# Tuning a minibinder against an arylesterase

The target was an arylesterase from Bdellovibrionota.

Target sequence: MKNKAYSLLKTLSLSFGCAIYLFTLSSQAVLAKDQASKIKILFLGDSLTEGYGVEKKSAYPYVAADELRKKNHNIEVINGSVSGSTTASGKSRLKWFSKAGPDYLFLALGANDMLRGIQVDSSQKNLSEVIRLAKEKGMTVILAGMMAPPNYGKEYGDSFKSMYTKLAKLHDISLVPFLLEGVAGEKEFNQVDGIHPNKKGHQKMGELVAKTIEPLLNQNK

Starting binder: MTDLEELGELALKAFKGTLTEEDEKRYFELAQEIVEKYKFELYAVIPKSPNLELHVKRKKIGDLVYSAQLYVNKNGEVTEFHLLPEF

Modelled complex:
């Protein structure tokens, strides 16, 4: 053990369009109502939300939008997600994308904070700032939670999980408790890297996300 | 790419919570092999009583960026070793 640790330390130190159509009278009325009730949902996330390794239309934000459209909601997706993002990027991204006038923020940051071992208090502060700013700009916020793998230790994992529930309660916002519920750890739903969902995984995520968002859309009609 | 594929299989088990003691031993060995093979750089050592927290520079391998975290006790023993691709 001691010699392996010194070898590792030496190695590391050296030192590896929509065409908007108004057709017949009845078609025009339906299209006009749908356009008049257009709902803009801003997604702020990382490679999960950007859709790494799948076609963009198969990424869960667009799957969720399609599910909501089946329920007669007129959805526009604004995807402001960038691979590698941490919660530290959230405020500047929100300010930039708020110019598009989103009605909803789906906030899916924190996974990279977790993977980098960033202190939970720092991640919590960053997310809280994003939530407050979004609410000041008139958005309804949905927070998407993540969980550490169990081998990252119980104390850190519990603190990270509870950060999301604390934020949701503090700000009185909706929470997806675990964005990767039913997907994480399942070979069928993941790419060969073991952590990025495949098309099937994104389908499950999109269904979960739509199920969480839809009640909010009905309340604000 | 066999080592990164094996890392992916261990990552699945880690997220599912089904790592056995043998899997954890293999994960530790494999993570050390990858860090050495791809020449990850140590850029900081921070005292975190009773341990040392080792900061390793994030590294791009193929299309993915990998993060690693190591904790070493005062006796030079590694007490924690995490290596995963980032989102």
């Amino acid at each position: 053990m001691k010699n392996k640790a010194y070898s590792l330390l030496k190695t590391l130190s050296l030192s590896f369009g929509c065409a908007i159509y108004l057709f017949t009278l009845s078609s025009q009325a339906v299209l006009a109502k749908d356009q008049a009730s257009k709902i803009k949902i801003l997604f702020l996330g990382d490679s999960l939300t950007e859709g790494y390794g799948v076609e963009k239309k198969s990424a869960y934000p667009y799957v969720a939008a399609d599910e909501l459209r089946k329920k007669n909601h007129n959805i526009e997706v604004i995807n402001g997600s960038v691979s590698g993002s941490t919660t530290a990027s959230g405020k500047s991204r929100l300010k930039w994308f708020s110019k598009a006038g989103p009605d909803y923020l789906f906030l899916a940051l924190g996974a990279n904070d977790m993977l980098r071992g960033i202190q939970v208090d720092s991640s919590q502060k960053n997310l809280s700032e994003v939530i407050r700013l979004a609410k000041e700009k008139g958005m309804t916020v949905i927070l998407a939670g993540m969980m550490a793998p169990p081998n990252y230790g119980k104390e850190y994992g519990d603190s990270f999980k509870s950060m999301y529930t604390k934020l949701a309660k503090l700000h009185d916002i909706s929470l997806v408790p675990f964005l990767l519920e039913g997907v994480a750890g399942e070979k069928e739903f993941n790419q060969v890297d073991g952590i990025h969902p495949n098309k099937k995984g994104h389908q499950k995520m999109g269904e979960l996300v739509a199920k969480t968002i839809e009640p909010l859309l009905n309340q604000n009609k | 790419m066999t080592d990164l594929e094996e890392l992916g299989e261990l990552a699945l088990k880690a997220f599912k919570g089904t790592l056995t003691e043998e899997d954890e031993k293999r994960y530790f060995e494999l993570a050390q092999e990858i860090v050495e093979k791809y020449k990850f750089e140590l850029y900081a050592v921070i005292p975190k009583s009773p341990n040392l927290e080792l900061h390793v520079k994030r590294k791009k391998i193929g299309d993915l960026v990998y993060s690693a975290q190591l904790y070493v006790n005062k006796n030079g023993e590694v007490t924690e070793f995490h290596l995963l691709p980032e989102f």

Every structure and outcome here was computed, and none was confirmed by experiment.

## Tyr38→Val + Leu42→Ile + Leu70→Ile

In the starting binder, Tyr38, Leu42 and Leu70 had no consistent target contact. Replacing them made the predicted interaction much weaker. The new residues also stayed off the interface, while binder Gln69 gained a hydrogen bond to the target's Met114 backbone and binder Asp63 left target Tyr52. The β-branched replacements may have disturbed the binder's own packing.

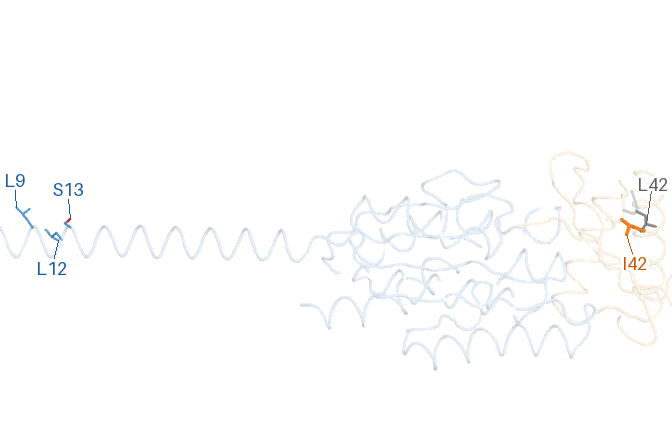
Leu42→Ile, with the old side chain gray, the new one orange, and target Leu9, Leu12 and Ser13 blue. The close-ups each come from a single predicted structure, whose polar contacts are dashed; some don't hold up in repeat predictions, and the text doesn't count them.

## Lys48→Glu + Asn75→Glu + Glu86→Arg

Binder Glu86 formed a salt bridge with target Arg116, Lys48 grazed target Gln119, and Asn75 had no lasting contact. Together, these substitutions were predicted to strongly disfavor binding. Arg86 put a positive charge beside Arg116, binder Arg58 stopped resting against that residue, and Glu48 only brushed target Gly117. Trading attraction for repulsion was the likeliest problem.

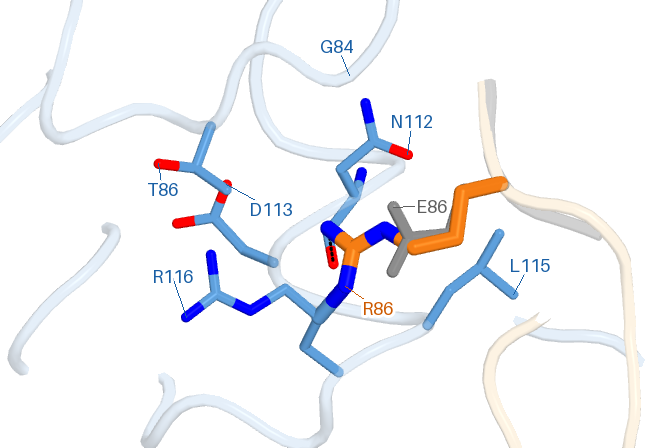
Glu86→Arg near target Asn112, Leu115 and Arg116.

## Lys16→Glu + Phe40→Val + Gly76→Asp

Binder Lys16 lay against target Gly185 and paired with target Glu186, whereas loop residues Phe40 and Gly76 were outside the interface. The mutant's modelled grip was far looser, and it could not be placed reliably. Glu16 might repel Glu186, although losing a loop glycine could also strain the fold.

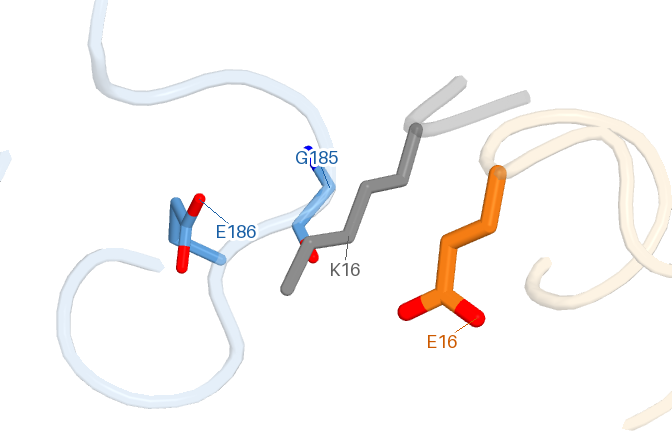
Lys16→Glu with target Gly185 and Glu186.

## Gln32→Phe + Glu36→Phe + Val56→Glu + Asp63→Phe

Of these binder residues, only Asp63 consistently met the target, at Tyr52. Relative to the current lead, the predicted interaction was much weaker. Phe63 still touched Tyr52 and Glu56 added a salt bridge to target Arg116, but binder His82 lost its hydrogen bond to the target's Asn151 backbone. These contacts did not readily explain so large a drop.

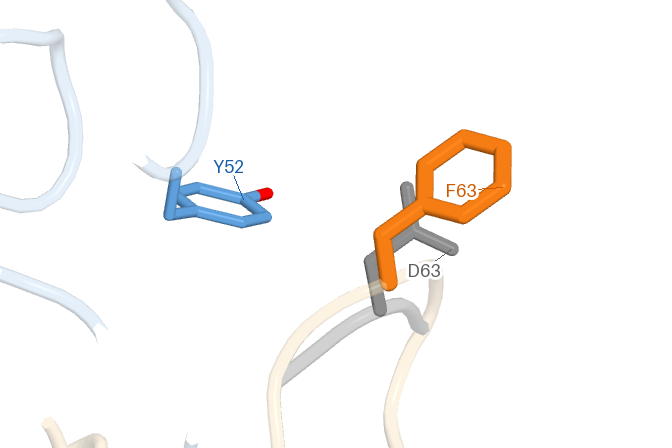
Asp63→Phe beside target Tyr52.

## Gly8→Tyr + Lys37→Phe + Phe40→Tyr

Gly8, in the binder's first helix, skimmed target Val192, Asp193 and Gly194; Lys37 and Phe40 had no regular partner on the target. This set heavily disfavored predicted binding, and no dependable docked arrangement emerged. A tyrosine may not fit where glycine let the helix approach that target loop.

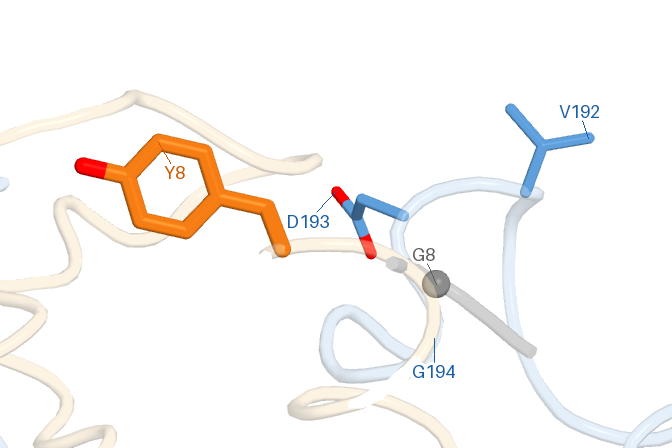
Gly8→Tyr overlaid on the current lead's pose, with target Val192, Asp193 and Gly194.

## Leu19→His + Val35→Leu + Gln69→Met

Binder Leu19 touched target Asn151, while Gln69 hydrogen-bonded to the target's Leu115 backbone and leaned on Arg116. Val35 was off the interface. The mutant's computed grip was looser than before. His19 lost the Asn151 contact, and Met69 lay against target Arg116 and Gly117 without the hydrogen bond. Either loss could have contributed.

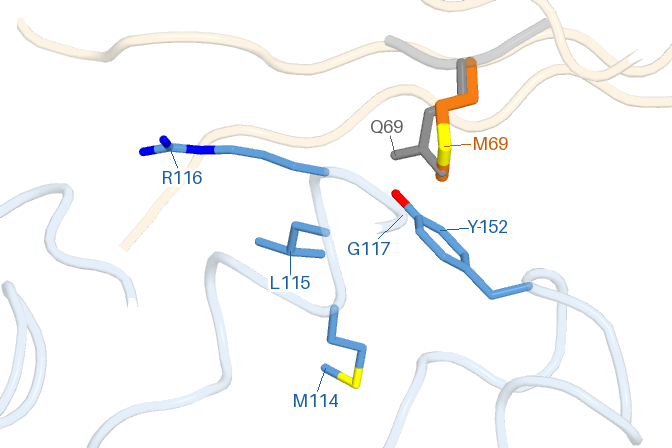
Gln69→Met near target Leu115, Arg116 and Gly117.

## Gly8→Tyr + Lys16→Ser + Gln69→Leu + Glu80→Val

This mutant replaced the binder's close-lying Gly8, salt-bridging Lys16 and hydrogen-bonding Gln69, plus noncontacting Glu80. The predicted interaction became far weaker, with no trustworthy placement on the target. Crowding at position 8 and the removal of polar contacts were both plausible causes.

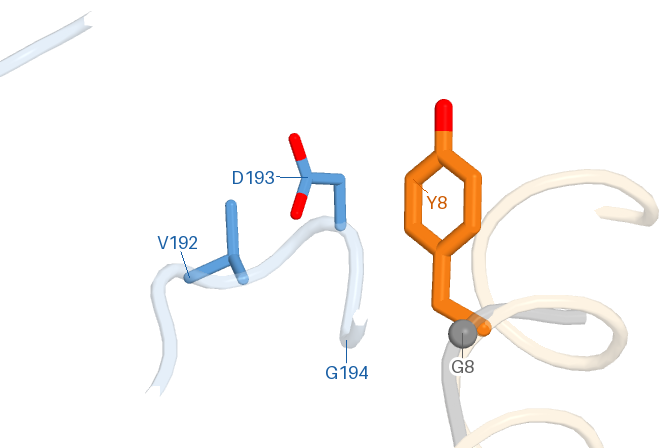
Gly8→Tyr with target Val192, Asp193 and Gly194.

## Lys16→Glu + Lys37→Pro + Leu64→Val + Phe87→Asn

The binder's terminal Phe87 nestled among target Asp46, Leu48, Ala111, Leu115, Met146, Ile195 and His196. Leu64 touched target Tyr52 and Asp193, Lys16 paired with target Glu186, and Lys37 had no stable contact. The substitutions were expected to strongly disfavor binding, and the complex's geometry was uncertain. Asparagine probably filled the largely hydrophobic pocket poorly, though the charge reversal or a proline in the second helix could also have mattered.

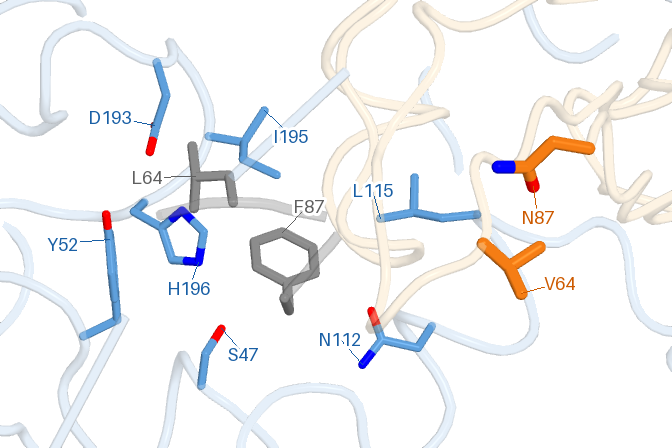
Phe87→Asn + Leu64→Val overlaid on the current lead's pose, with target Tyr52, Leu115, Asp193 and Ile195.

## Ala14→Tyr + Lys16→Leu + Lys48→Thr + Gln69→Leu

Binder Ala14 lightly touched target Pro149, Pro150 and Asn151, Lys48 grazed target Gln119, and Lys16 and Gln69 made their polar contacts. The mutant's predicted hold was much looser, and its position remained unresolved. Leucines can supply neither the salt bridge nor the side-chain hydrogen bond, and Tyr14 may have added crowding.

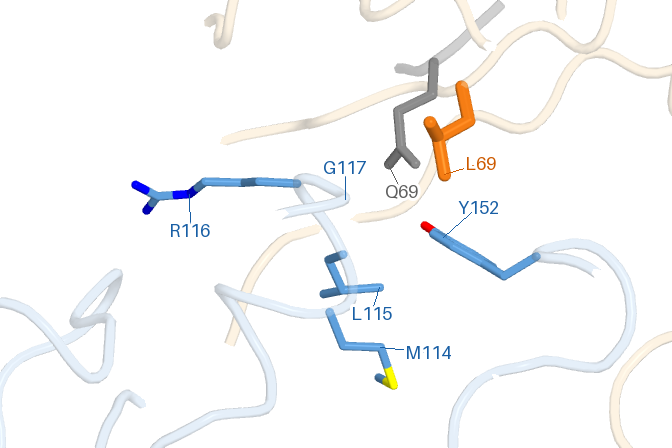
Gln69→Leu with target Met114, Leu115 and Arg116.

## Phe15→Tyr + Gln32→Met + Glu36→Gln

Binder Phe15 rested on target Pro149, Ala184 and Ile195, while Gln32 and Glu36 lay outside the interface. The predicted interaction was about as strong as the current lead's, so the mutant was not kept. Tyr15 touched the same residues, suggesting that this patch accepts either aromatic ring.

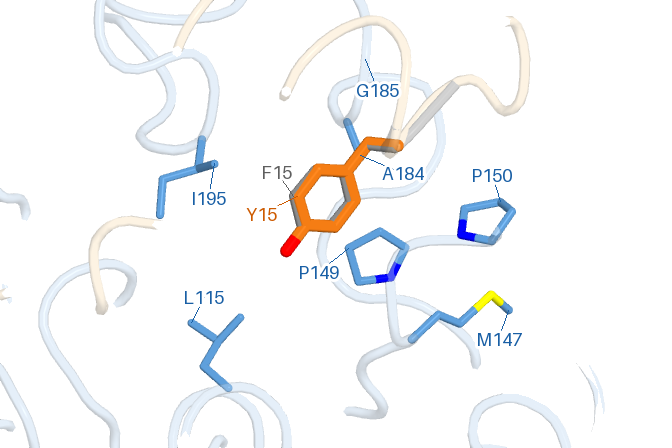
Phe15→Tyr among target Pro149, Ala184 and Ile195.

## Val35→Met + Tyr38→Phe + Leu84→Met

Binder Leu84 contacted target Leu115 and Tyr152; Val35 and Tyr38 made no sustained contact. These substitutions had a roughly neutral influence on predicted binding and were not carried forward. Met84 retained both partners, probably because methionine offers similar hydrophobic bulk and enough reach.

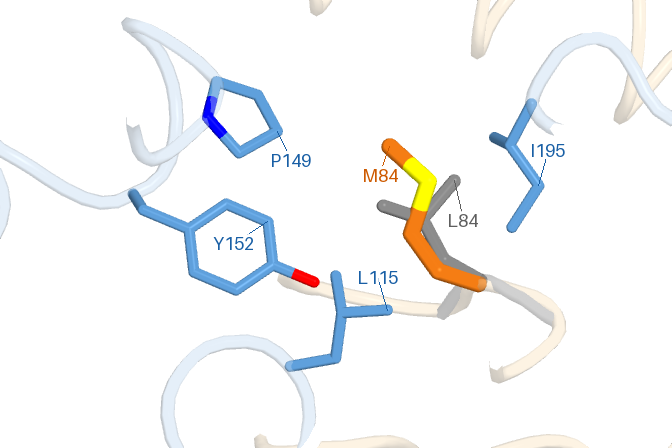
Leu84→Met near target Leu115 and Tyr152.

## Gly8→Leu + Gln69→Leu + Glu86→Gln

Binder Gly8 bordered the target loop around Asp193, while Gln69 and Glu86 engaged target Leu115 and Arg116. The mutant's modelled grip was far looser, with no reliable binding geometry. Every mutant that enlarged Gly8 fared this way, hinting at limited room, but this one also removed a hydrogen-bonding amide and a negative charge.

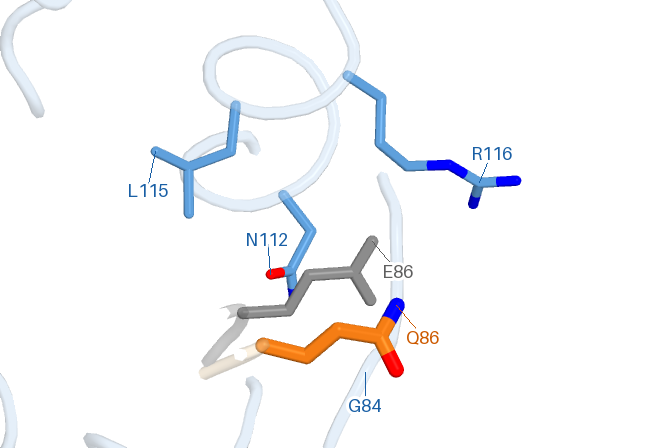
Glu86→Gln with target Gly84, Asn112, Leu115 and Arg116.

## Leu19→Phe + Gln32→Met + Ser49→Gly

Binder loop residue Leu19 touched target Asn151, whereas Gln32 and Ser49 lacked consistent contacts. The substitutions made the predicted interaction stronger, and this mutant replaced the starting design as the current lead. Phe19 kept the Asn151 contact, and binder Ser67 now met target Arg116. The broader ring may have helped, though indirect effects of Met32 or Gly49 could not be excluded.

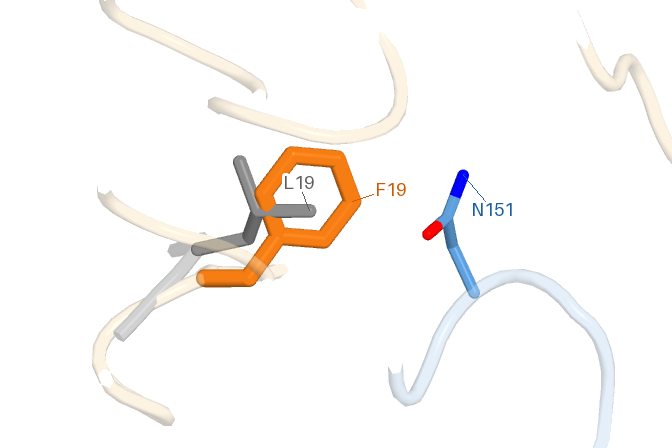
Leu19→Phe beside target Asn151.

## Leu64→Lys + Gln69→Met + His82→Phe

Binder Leu64 lay against target Tyr52 and Asp193. Gln69 and His82 hydrogen-bonded to the target backbone at Leu115 and Asn151, respectively, and His82 also touched target Tyr152. Changing all three strongly disfavored computed binding. Lys64 gained a salt bridge to Asp193, Met69 touched target Gly117, and Phe82 met Leu115 and Tyr152. Both backbone hydrogen bonds disappeared, however, which may have outweighed the gains.

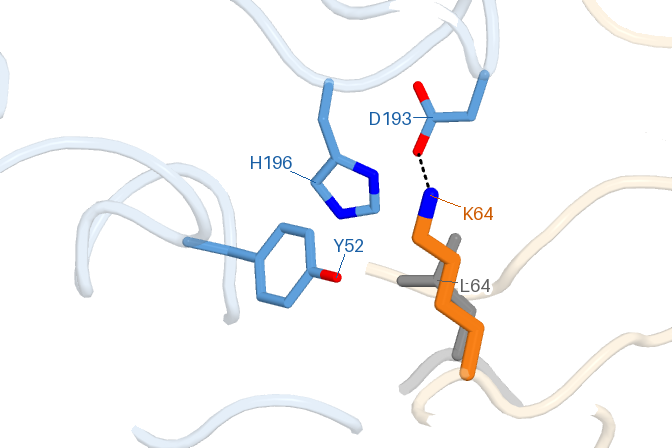
Leu64→Lys with target Tyr52, Asp193 and His196.

## Phe15→Val + Phe19→Gln + Gln69→Thr + Leu84→Val

All four binder residues had target partners: Pro149 and Ala184 for Phe15, Asn151 for Phe19, Leu115 for Gln69, and Leu115 and Tyr152 for Leu84. The mutant's predicted grip was much looser than the current lead's. Val15 kept its partners and added target Gly185, but Gln19 and Thr69 disengaged and Val84 lost Tyr152. The smaller side chains probably could not span the interface.

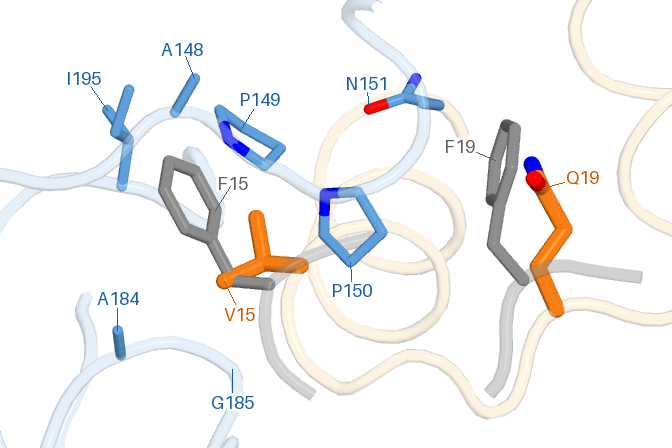
Phe15→Val + Phe19→Gln near target Pro149, Asn151 and Ala184.

## Leu10→Phe + Ala31→Ser + Gly49→Ser + Phe81→Ile

Binder Phe81 just reached target Asn151, while Leu10, Ala31 and Gly49 had no persistent contact. Relative to the current lead, the predicted interaction was much stronger, and all four substitutions were kept, restoring the original Ser49.

None of the new residues consistently touched the target. Elsewhere, binder Ala11, Tyr43 and Ile46 gained contacts with target Gly194, Arg116 and Gly117, respectively. Binder Glu9, Phe19 and Ser67 lost packing against target Lys187, Asn151 and Arg116. Repacking within the binder may have adjusted its binding face, but no single substitution could be credited.

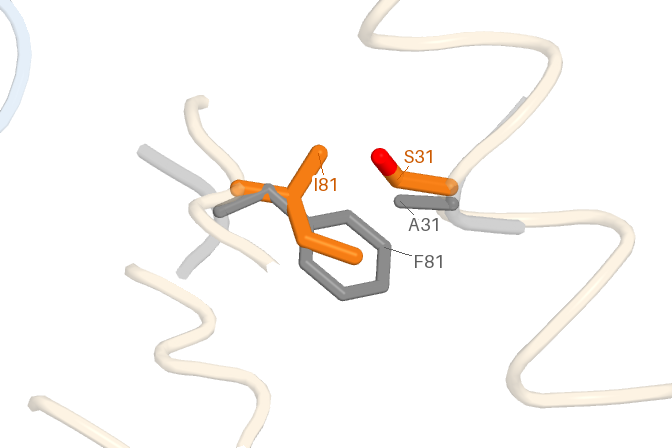
Phe81→Ile + Ala31→Ser, with no target residue near enough to draw.

## Tyr43→Phe + Val56→Phe + Glu86→Asn

Binder Tyr43, Val56 and Glu86 now all touched target Arg116, with Glu86 supplying the salt bridge. Their replacement was predicted to strongly disfavor binding. Neither phenylalanine held a target contact, Asn86 made only glancing ones, and binder Ile46, Asp63 and Ser67 also lost contacts. Dismantling the cluster around Arg116 was the likely cause.

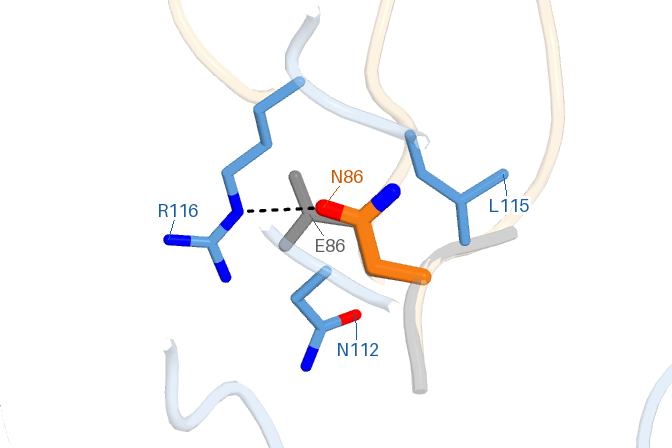
Glu86→Asn near target Asn112, Leu115 and Arg116.

## The final design and what this target wants

The best design combined Leu10→Phe + Leu19→Phe + Ala31→Ser + Gln32→Met + Phe81→Ile. Its interface was confidently modelled, and its predicted binding was far stronger than the starting binder's.

Final binder: MTDLEELGEFALKAFKGTFTEEDEKRYFELSMEIVEKYKFELYAVIPKSPNLELHVKRKKIGDLVYSAQLYVNKNGEVTEIHLLPEF

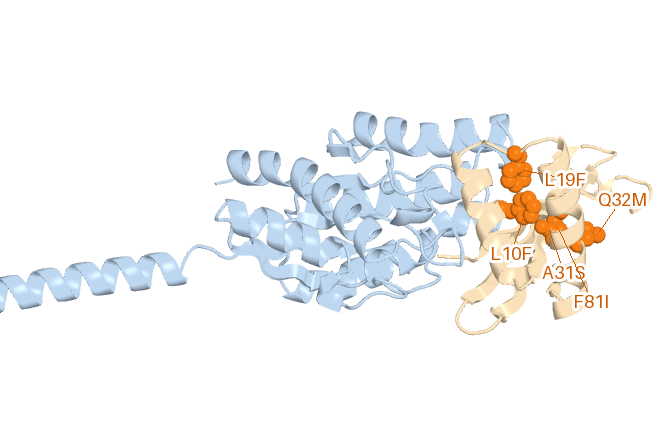
The final complex, with the target pale blue, the binder pale orange, and side chains that differ from the start as orange spheres.

The predictions favored hydrophobic anchors on the binder: Phe87 in the pocket lined by target Leu48, Leu115 and Ile195, Phe or Tyr at 15 against target Pro149 and Ala184, and Leu or Met at 84 reaching target Tyr152. Binder Leu12 and Leu64 covered the neighboring surface.

They also favored matched polar groups. Binder Glu9, Lys16 and Glu86 paired with target Lys187, Glu186 and Arg116, respectively, with binder Tyr43 and Val56 flanking that arginine. Binder Gln69 and His82 supplied hydrogen bonds to the target backbone.

The predictions argued against bulk at binder position 8, losing the charge at 16 or 86, nonpolar replacements at 69 and 82, and shrinking the anchors. Because substitutions always came in groups, these preferences remain inferences. The largest predicted gain came from keeping the anchors and changing residues outside the direct interface, although other changes there sharply weakened predicted binding.